# Mutating an antibody Fv against ribosomal protein uS15c

The starting design was an antibody Fv modelled against small ribosomal subunit protein uS15c from Chaetosphaeridium globosum, on a largely helical surface.

Target sequence: MLTNQLNSESKNINKIGSIEEQVVSLTQRVKFISNHLKINKKDYSSQRGLRKILGKRKRLLTYLYKKDFLKYKFVIQSLGIRSLK

Starting design: VH: DVQLQESGPSLVKPSQTLSLTCSVTGDSGKVGNWSWIRKFPGNRLEYMGFVALFDTINYNPSLKSRISITRDTSKNQYYLDLNSVTTEDTATYYCANLLLDYWGQGTLVTVSA VL: DIVLTQSPATLSVTPGNSVSLSCRASQSVNIELHWYQQKSHESPRLLIKYASIRASGIPSRFSGSGSGTDFTLSINSVETEDFGMYFCQQSLDFSYTFGGGTKLEIK

Structure prediction before any mutation:
């Protein structure tokens, strides 16, 4: 579903395991953990996990920015992620 | 091959909430990221905000205290609520996809006493 | 807020002639400047994305150029169906803004 949504918005072909798919998967995990932490504010293990996931996503987005700017923009706009600037 | 259609009242009184629905048809296997845009008399366009994957929301800061954008993925419908309207909210309202390359037909909403 | 200033406000042209429309940004938007056409009683239609890339189905007589703060939409050999409003839009941040528009009308 998420991969299909990205494909329909860009009319691009996404491959399994692509940078785009990894960013989408990490973003889903970010939302899940963030919602968990709204209720469990002192879950420091999940807080550390979230920081690691955000770091990995940032590195993947930085790589995509350098390799394919239009695809980078499509991905961050589709996910509502702020630009790297 | 995506069709968007706005629906809702054409007349709203000041201080009420303007509520619009965007219905998406066509490429039904795809859940889109959808935006609301409005065009004021005098041809000024204003981007209002979007709802994206995983219910990520972004609103124009000038509207942040009054606006709500939500969705019902089972109905392929997207909703705009704009609270506490004034006559300055009179405009043609459009829904559109994230990239703004698919737009609905627009619906004129007049705010008057 | 990034202000986009379009000029001229109105441009009168005889079909067959070529025109250029200007959009200037109050600060750099890199290449994140897009052009739309809106005819009377129609919705906006994307013409050019990212300064210079024609959208799908857009005739080759439309072209875009520029980066940073100064952008141009060019229409070679204007056809009668091209008359209407033209808007620029920037996407640098999620707080997207539009220009005030240029009306292209028959001379």
């Amino acid at each position: 579903m998420l991969t299909n949504q990205l494909n329909s918005e860009s009319k691009n072909i996404n491959k399994i395991g692509s940078i785009e798919e990894q960013v989408v998967s990490l973003t889903q995990r970010v939302k899940f953990i963030s919602n968990h932490l709204k209720i469990n504010k002192k879950d420091y293990s999940s807080q550390r996990g979230l920081r690691k996931i955000l770091g990995k996503r940032k590195r993947l987005l930085t790589y995509l920015y350098k390799k394919d700017f239009l695809k980078y923009k499509f991905v961050i706009q589709s996910l509502g992620i702020r630009s790297l600037k | 091959d995506v069709q968007l259609q706005e629906s809702g009242p054409s007349l709203v009184k000041p201080s009420q909430t303007l509520s619009l629905t965007c219905s998406v048809t066509g490429d039904s296997g795809k859940v889109g990221n959808w935006s609301w845009i409005r065009k004021f008399p005098g041809n000024r366009l204003e981007y209002m905000g979007f709802v994206a994957l995983f219910d990520t929301i972004n609103y124009n800061p000038s509207l942040k205290s009054r606006i709500s954008i939500t969705r019902d993925t089972s109905k392929n419908q997207y909703y705009l609520d704009l609270n506490s309207v004034t006559t300055e909210d009179t405009a043609t309202y459009y829904c559109a996809n994230l990239l703004l390359d698919y737009w609905g037909q627009g619906t004129l909403v007049t705010v008057s006493a | 807020d990034i202000v986009l200033t379009q000029s001229p406000a109105t441009l009168s042209v005889t079909p067959g002639n070529s025109v250029s429309l200007s959009c200037r940004a109050s600060q750099s938007v890199n290449i994140e400047l897009h052009w739309y056409q809106q005819k009377s009683h129609e919705s906006p239609r994307l013409l050019i994305k990212y300064a210079s890339i024609r959208a799908s189905g857009i005739p080759s007589r439309f072209s875009g150029s520029g980066s940073g703060t100064d952008f141009t939409l060019s229409i070679n050999s204007v056809e009668t169906e091209d008359f209407g409003m033209y808007f620029c839009q920037q996407s640098l941040d999620f707080s997207y803004t539009f220009g005030g528009g240029t009306k292209l009308e028959i001379k």

Binder residues are marked VH or VL, and unmarked residues belong to the target. Numbering is sequential along each chain.

CDR-H2 lay over L79 and G80, with VH F54 also reaching L2, T27, Q28 and K31. In CDR-H3, VH L98 rested on Q77 and VH L99 on F74. VL covered F69, L70 and K73, with a salt bridge from VL E32 to K73, while CDR-L3 met Q77, G80 and I81. All structures and outcomes here were computed, not measured.

## VH L to F at position 53, VL S to G at position 91

The candidate with both mutations was predicted to be a far weaker hit than the running best, the starting design. VH L53 had leaned on L79, and VL S91 had grazed K73 and Q77. The mutant could not be placed reliably, so its contacts offered no explanation.

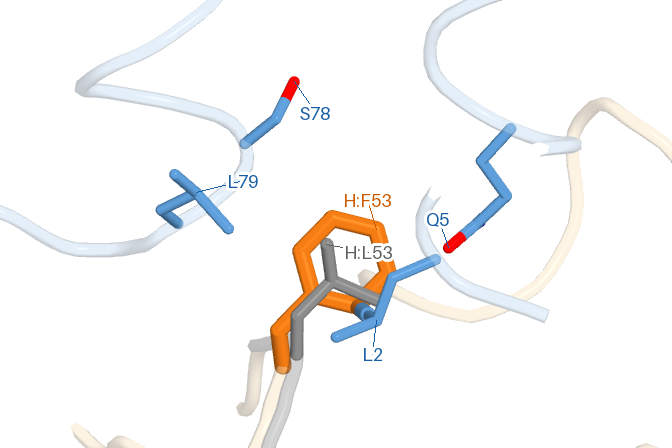
VH L to F at position 53, with the old side chain gray, the new one orange, and target L2, Q5, S78 and L79 blue. In every panel, a dashed line is a polar contact in that particular model; some don't hold up in repeat predictions, and the text doesn't count them.

## VH V to R at position 31, VL F to N at position 94

This variant showed poorer predicted binding. VH position 31 stayed peripheral, but VL N94 gave up the ring's packing against Q77, G80 and I81, and VL Y96 lost its hydrogen bond to Q77. Those losses plausibly mattered, though neither mutation was tested alone.

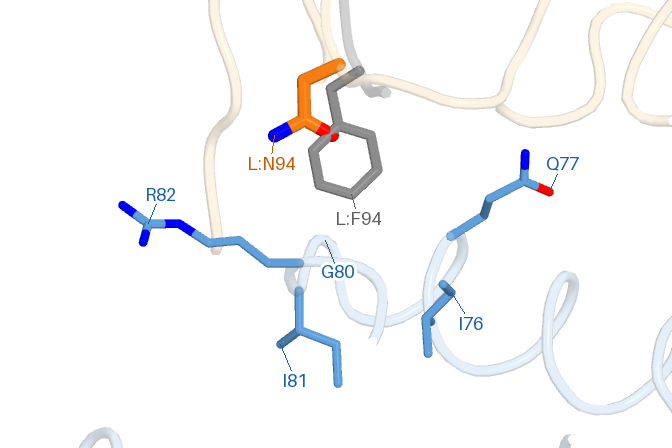
VL F to N at position 94, beside Q77, G80 and I81.

## VH K to H at position 30, VL F to Q at position 94

These mutations yielded a binder expected to grip about as firmly as the running best. VH H30 lost a glancing contact with S8. The aromatic packing disappeared again, but VL Q94 hydrogen-bonded to the I81 backbone, and the VL S91 backbone to K73. Glutamine reaches farther than asparagine, which may have allowed it to compensate.

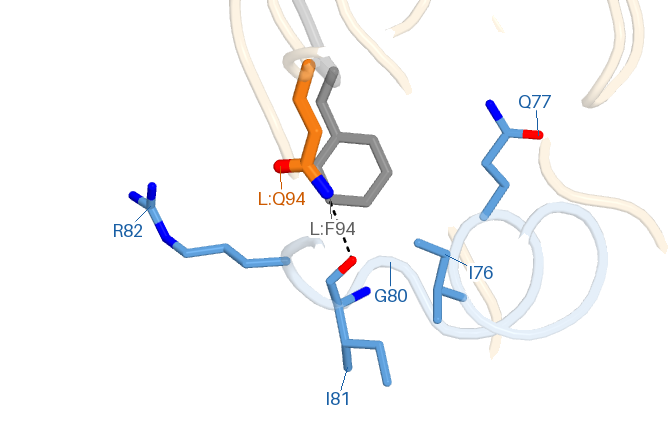
VL F to Q at position 94, beside Q77, G80 and I81.

## VH L to Q at position 99

The model said this mutation strengthened the interface, and the candidate became the running best. Both side chains packed against F74, so the contacts did not explain the gain. An amide may simply have suited the polar neighbours Q77 and S78.

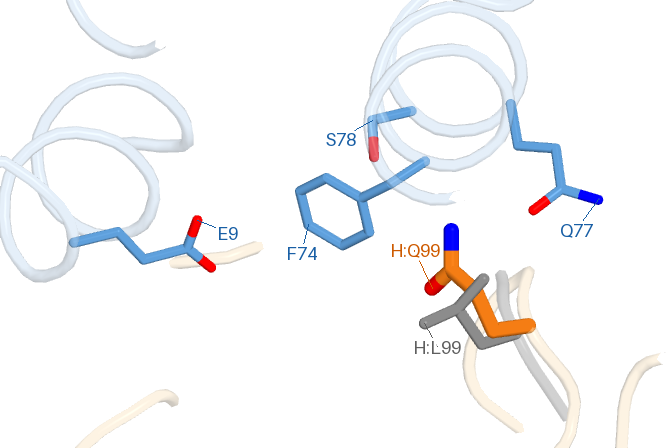
VH L to Q at position 99, near F74, Q77 and S78.

## VH G to Q at position 32, VH L to N at position 98

This pair gave a better predicted binder and was carried forward. VH position 32 had no stable contact before or after, while VH N98 exchanged packing on Q77 for a hydrogen bond to its backbone, a natural role for a short amide. VH A52 now met L79, VH Q99 hydrogen-bonded to S78, and the VL S91 backbone bonded to K73. The richer polar network probably helped, but the credit belonged to the pair.

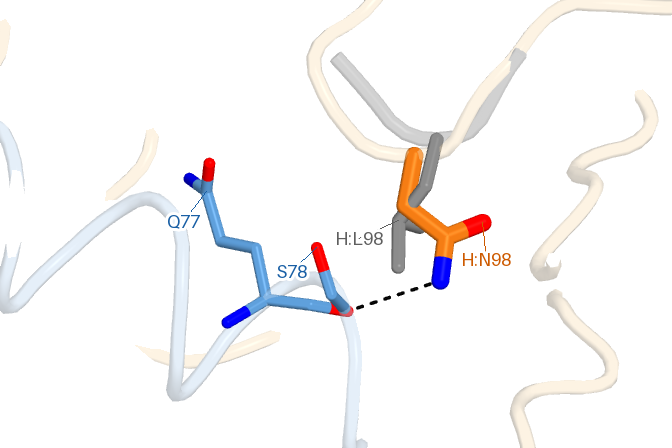
VH L to N at position 98, with Q77 and S78.

## VH T to N at position 56, VL E to L at position 32

Following these mutations, the modelled complex was less stable. VH N56 kept threonine's contact with G80 and added hydrogen bonds to K31 and the L79 backbone. VL L32 still touched F69 and K73 but, being uncharged, could not form the salt bridge. The pose shifted, and although the VL L92 backbone bonded to K73, VL Y50 left F69 and K73. Losing the charge pair was a plausible cause.

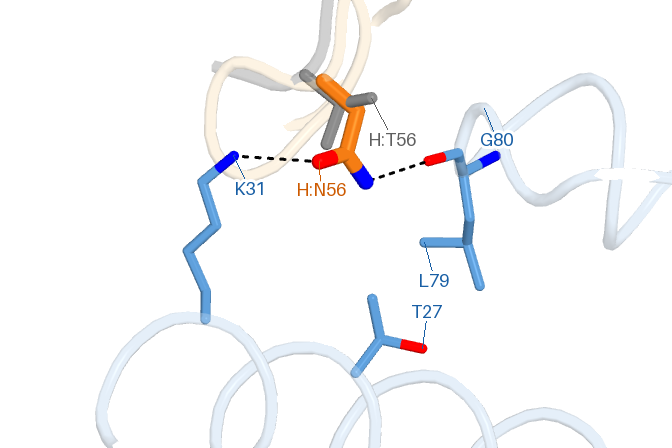
VH T to N at position 56, near K31, L79 and G80.

## VL D to P at position 93

The binder with this proline was a weaker predicted hit than the running best. VL D93 had only brushed K73, R82 and S83. Proline settled against S83, but VL F94 lost its packing on Q77. A stiffer loop, or the removal of a negative charge near basic residues, may have been responsible.

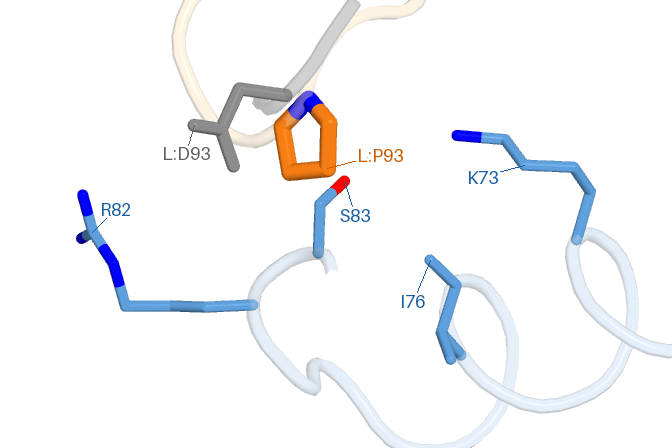
VL D to P at position 93, near K73, R82 and S83.

## VH F to P at position 54, VL S to G at position 91

This variant showed much poorer computed binding. VH F54 had spanned V24, T27, Q28 and K31, whereas proline reached only T27 and K31. VL G91 lost the backbone hydrogen bond to K73. VH A52 and VH L53 also came off L79, and VL E32 off F69. Both chains lost contacts, and either mutation could have contributed.

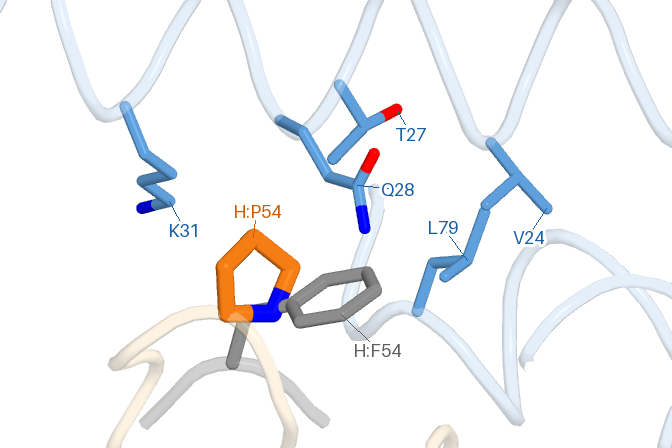
VH F to P at position 54, with V24, T27, Q28 and K31.

## VH N to A at position 33, VH T to N at position 56

Together these yielded a predicted grip about as firm as that of the running best. VH A33 rested on S78 as asparagine had, and VH N56 again added bonds to K31 and the L79 backbone. Extra hydrogen bonds need not pay, since polar groups must shed water to form them. The tie also pointed to VL L32 as the likelier culprit in the earlier pairing.

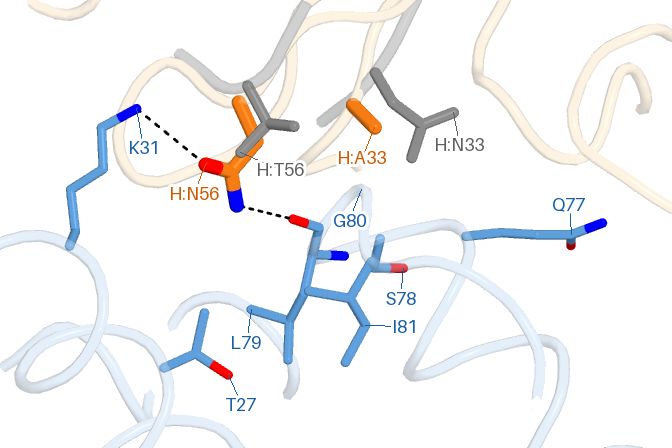
VH N to A at position 33 and T to N at position 56, with K31, S78, L79 and G80.

## VH L to I at position 53

The model said this swap left the interface about as strong, and it was not kept. Isoleucine packed against L79 just as leucine had, consistent with their similar size and hydrophobicity.

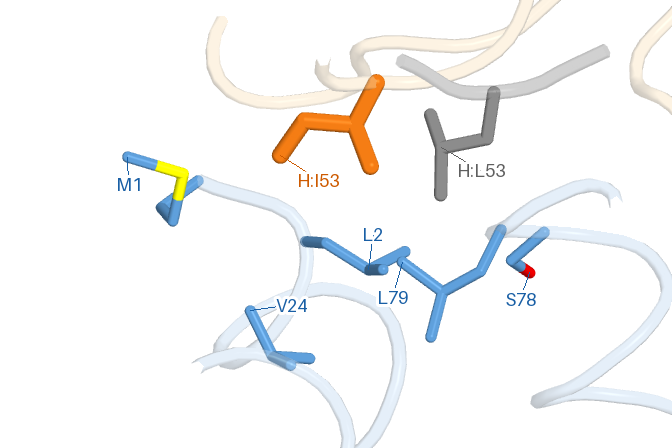
VH L to I at position 53, near L2, S78 and L79.

## VH N to G at position 33, VH L to I at position 53

This combination was predicted to bind better and became the running best. VH G33 largely withdrew from S78, while VH I53 extended its packing from L79 to L2 and S78 and made a backbone-to-backbone hydrogen bond with S78. VH N98 also gained packing on Q77. Because isoleucine alone had been neutral, glycine appeared to be the enabling change, perhaps by making room for CDR-H2.

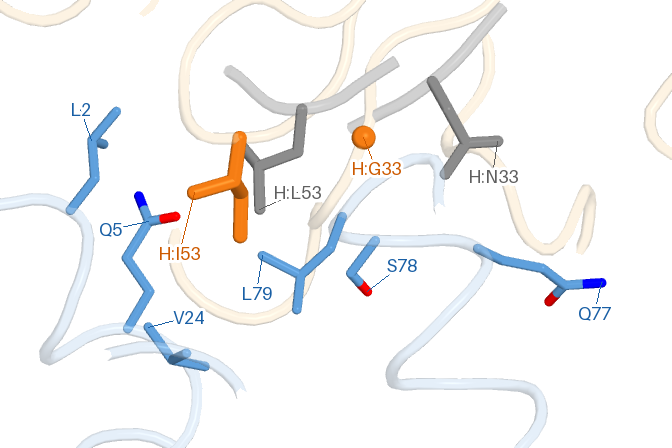
VH N to G at position 33 and L to I at position 53, with L2, Q77, S78 and L79.

## VH A to P at position 52, VL S to G at position 91

Following this pair, the complex was predicted to be far less stable. VH P52 kept L79 and added G80, while VL G91 lost the backbone bond to K73. New hydrogen bonds joined VH Q99 to Q77 and VL D93 to the S83 backbone, so the contacts hardly explained so large a drop. Every candidate with VL G91 fared far worse, perhaps because glycine loosened CDR-L3, but it was never tested alone.

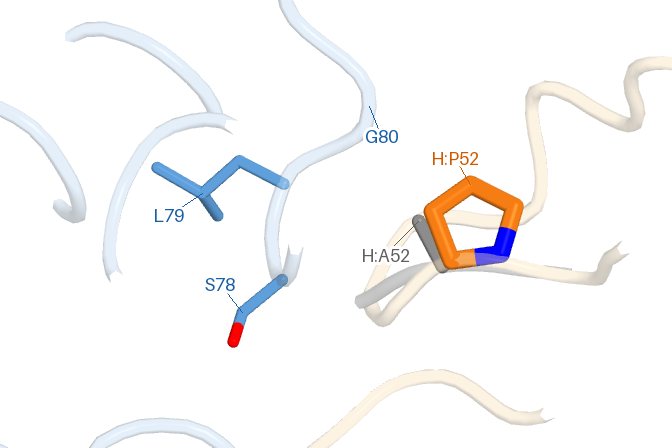
VH A to P at position 52, beside S78, L79 and G80.

## VH G to N at position 29, VH G to M at position 33

The binder with both glycines replaced was a far weaker hit in the model. VH position 29 still made no lasting contact. VH M33 pressed on Q77, where glycine had only skimmed S78, and the pose shifted. Packing was lost between VH A52 and L79, VH I53 and S78, and VH N98 and Q77. This suggested crowding by methionine, although VH N29 could also have altered the loop.

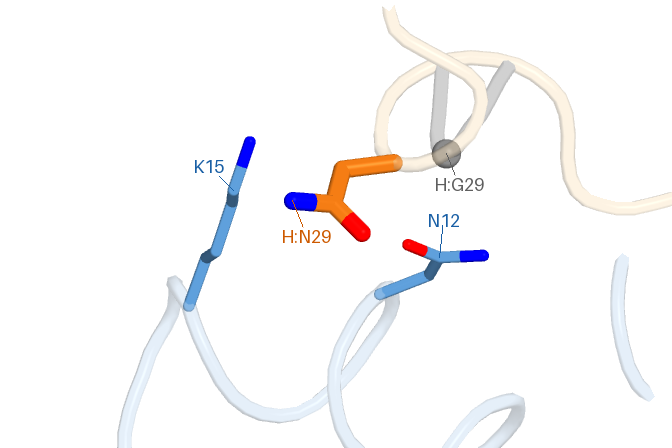
VH G to N at position 29, with N12 and K15 drawn and the old binder laid onto the new pose.

## VH I to A at position 53

The alanine variant showed essentially unchanged predicted binding and was not kept. It lost packing on L2, S78 and L79 but retained the backbone bond with S78. Meanwhile VH K30 met F74, and VH V31 met V24 and bonded through its backbone to S78. CDR-H1 apparently made up for the smaller side chain.

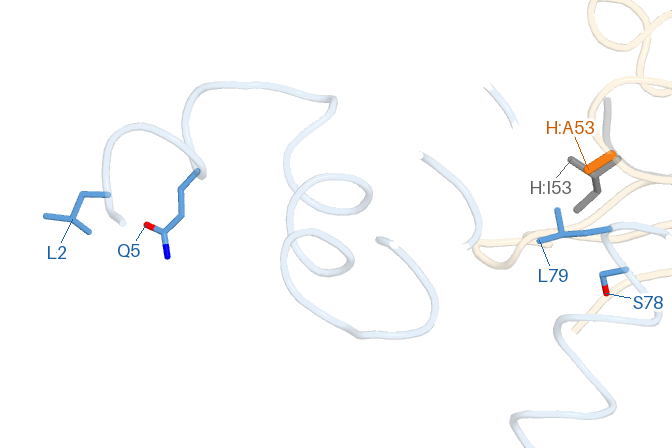
VH I to A at position 53, near L2, S78 and L79.

## VH V to R at position 31, VH Q to L at position 99

These mutations yielded a binder expected to grip less firmly than the running best. VH R31 merely brushed V24, F74 and S78, where valine had made no stable contact. VH L99 kept the packing on F74 and Q77 but lost glutamine's hydrogen bonds to S78 and the F74 backbone, and the VL S91 bond to K73 also vanished. This agreed with the earlier preference for glutamine, though arginine may have shared the blame.

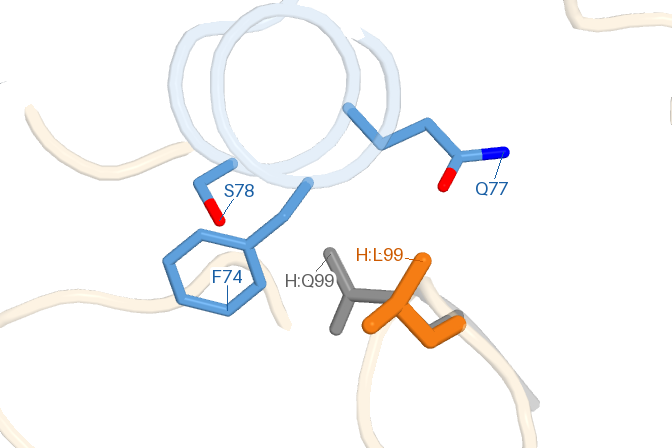
VH Q to L at position 99, with F74, Q77 and S78.

## The final design

The overall best carried five mutations, all in VH: G to Q at position 32, N to G at position 33, L to I at position 53, L to N at position 98 and L to Q at position 99. It was predicted to bind far better than the start, with a confidently modelled interface in which VH Q32 now lay against Q5, L6 and F74.

Final design: VH: DVQLQESGPSLVKPSQTLSLTCSVTGDSGKVQGWSWIRKFPGNRLEYMGFVAIFDTINYNPSLKSRISITRDTSKNQYYLDLNSVTTEDTATYYCANNQLDYWGQGTLVTVSA VL: DIVLTQSPATLSVTPGNSVSLSCRASQSVNIELHWYQQKSHESPRLLIKYASIRASGIPSRFSGSGSGTDFTLSINSVETEDFGMYFCQQSLDFSYTFGGGTKLEIK

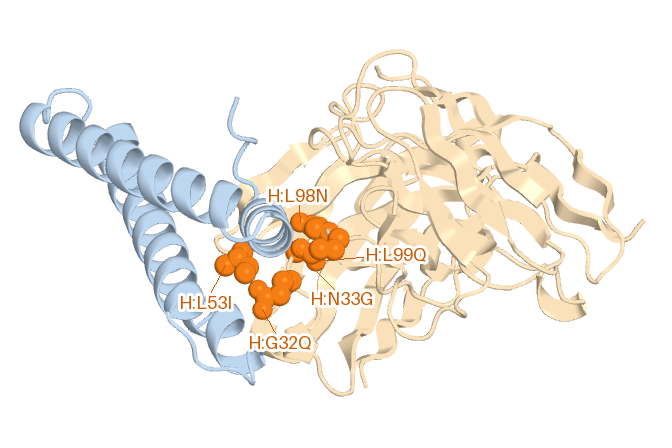
The whole final complex, with the target pale blue, the binder pale orange and the mutated side chains as orange spheres.

## What this target wanted from a binder

The predictions favored amides at VH positions 98 and 99, able to pack and hydrogen-bond along F74, Q77 and S78. They favored glycine at VH position 33, with the backbone of VH position 53 bonded to S78, where either isoleucine or alanine served. Around this centre, the best design kept aromatic rings at VH F54 against the V24 to Q28 stretch, VL Y50 against F69 and L70, and VL F94 against Q77, G80 and I81, although glutamine appeared tolerable at that last position. K73 was held by the acidic VL E32 and the VL S91 backbone.

The predictions disfavored leucine at VH position 99 and proline at VL position 93, each compared in isolation. On the less certain evidence of paired mutations, they also argued against glycine at VL position 91, losing the charge at VL position 32, asparagine at VL position 94, arginine at VH position 31, bulk at VH position 33, and proline at VH positions 52 and 54.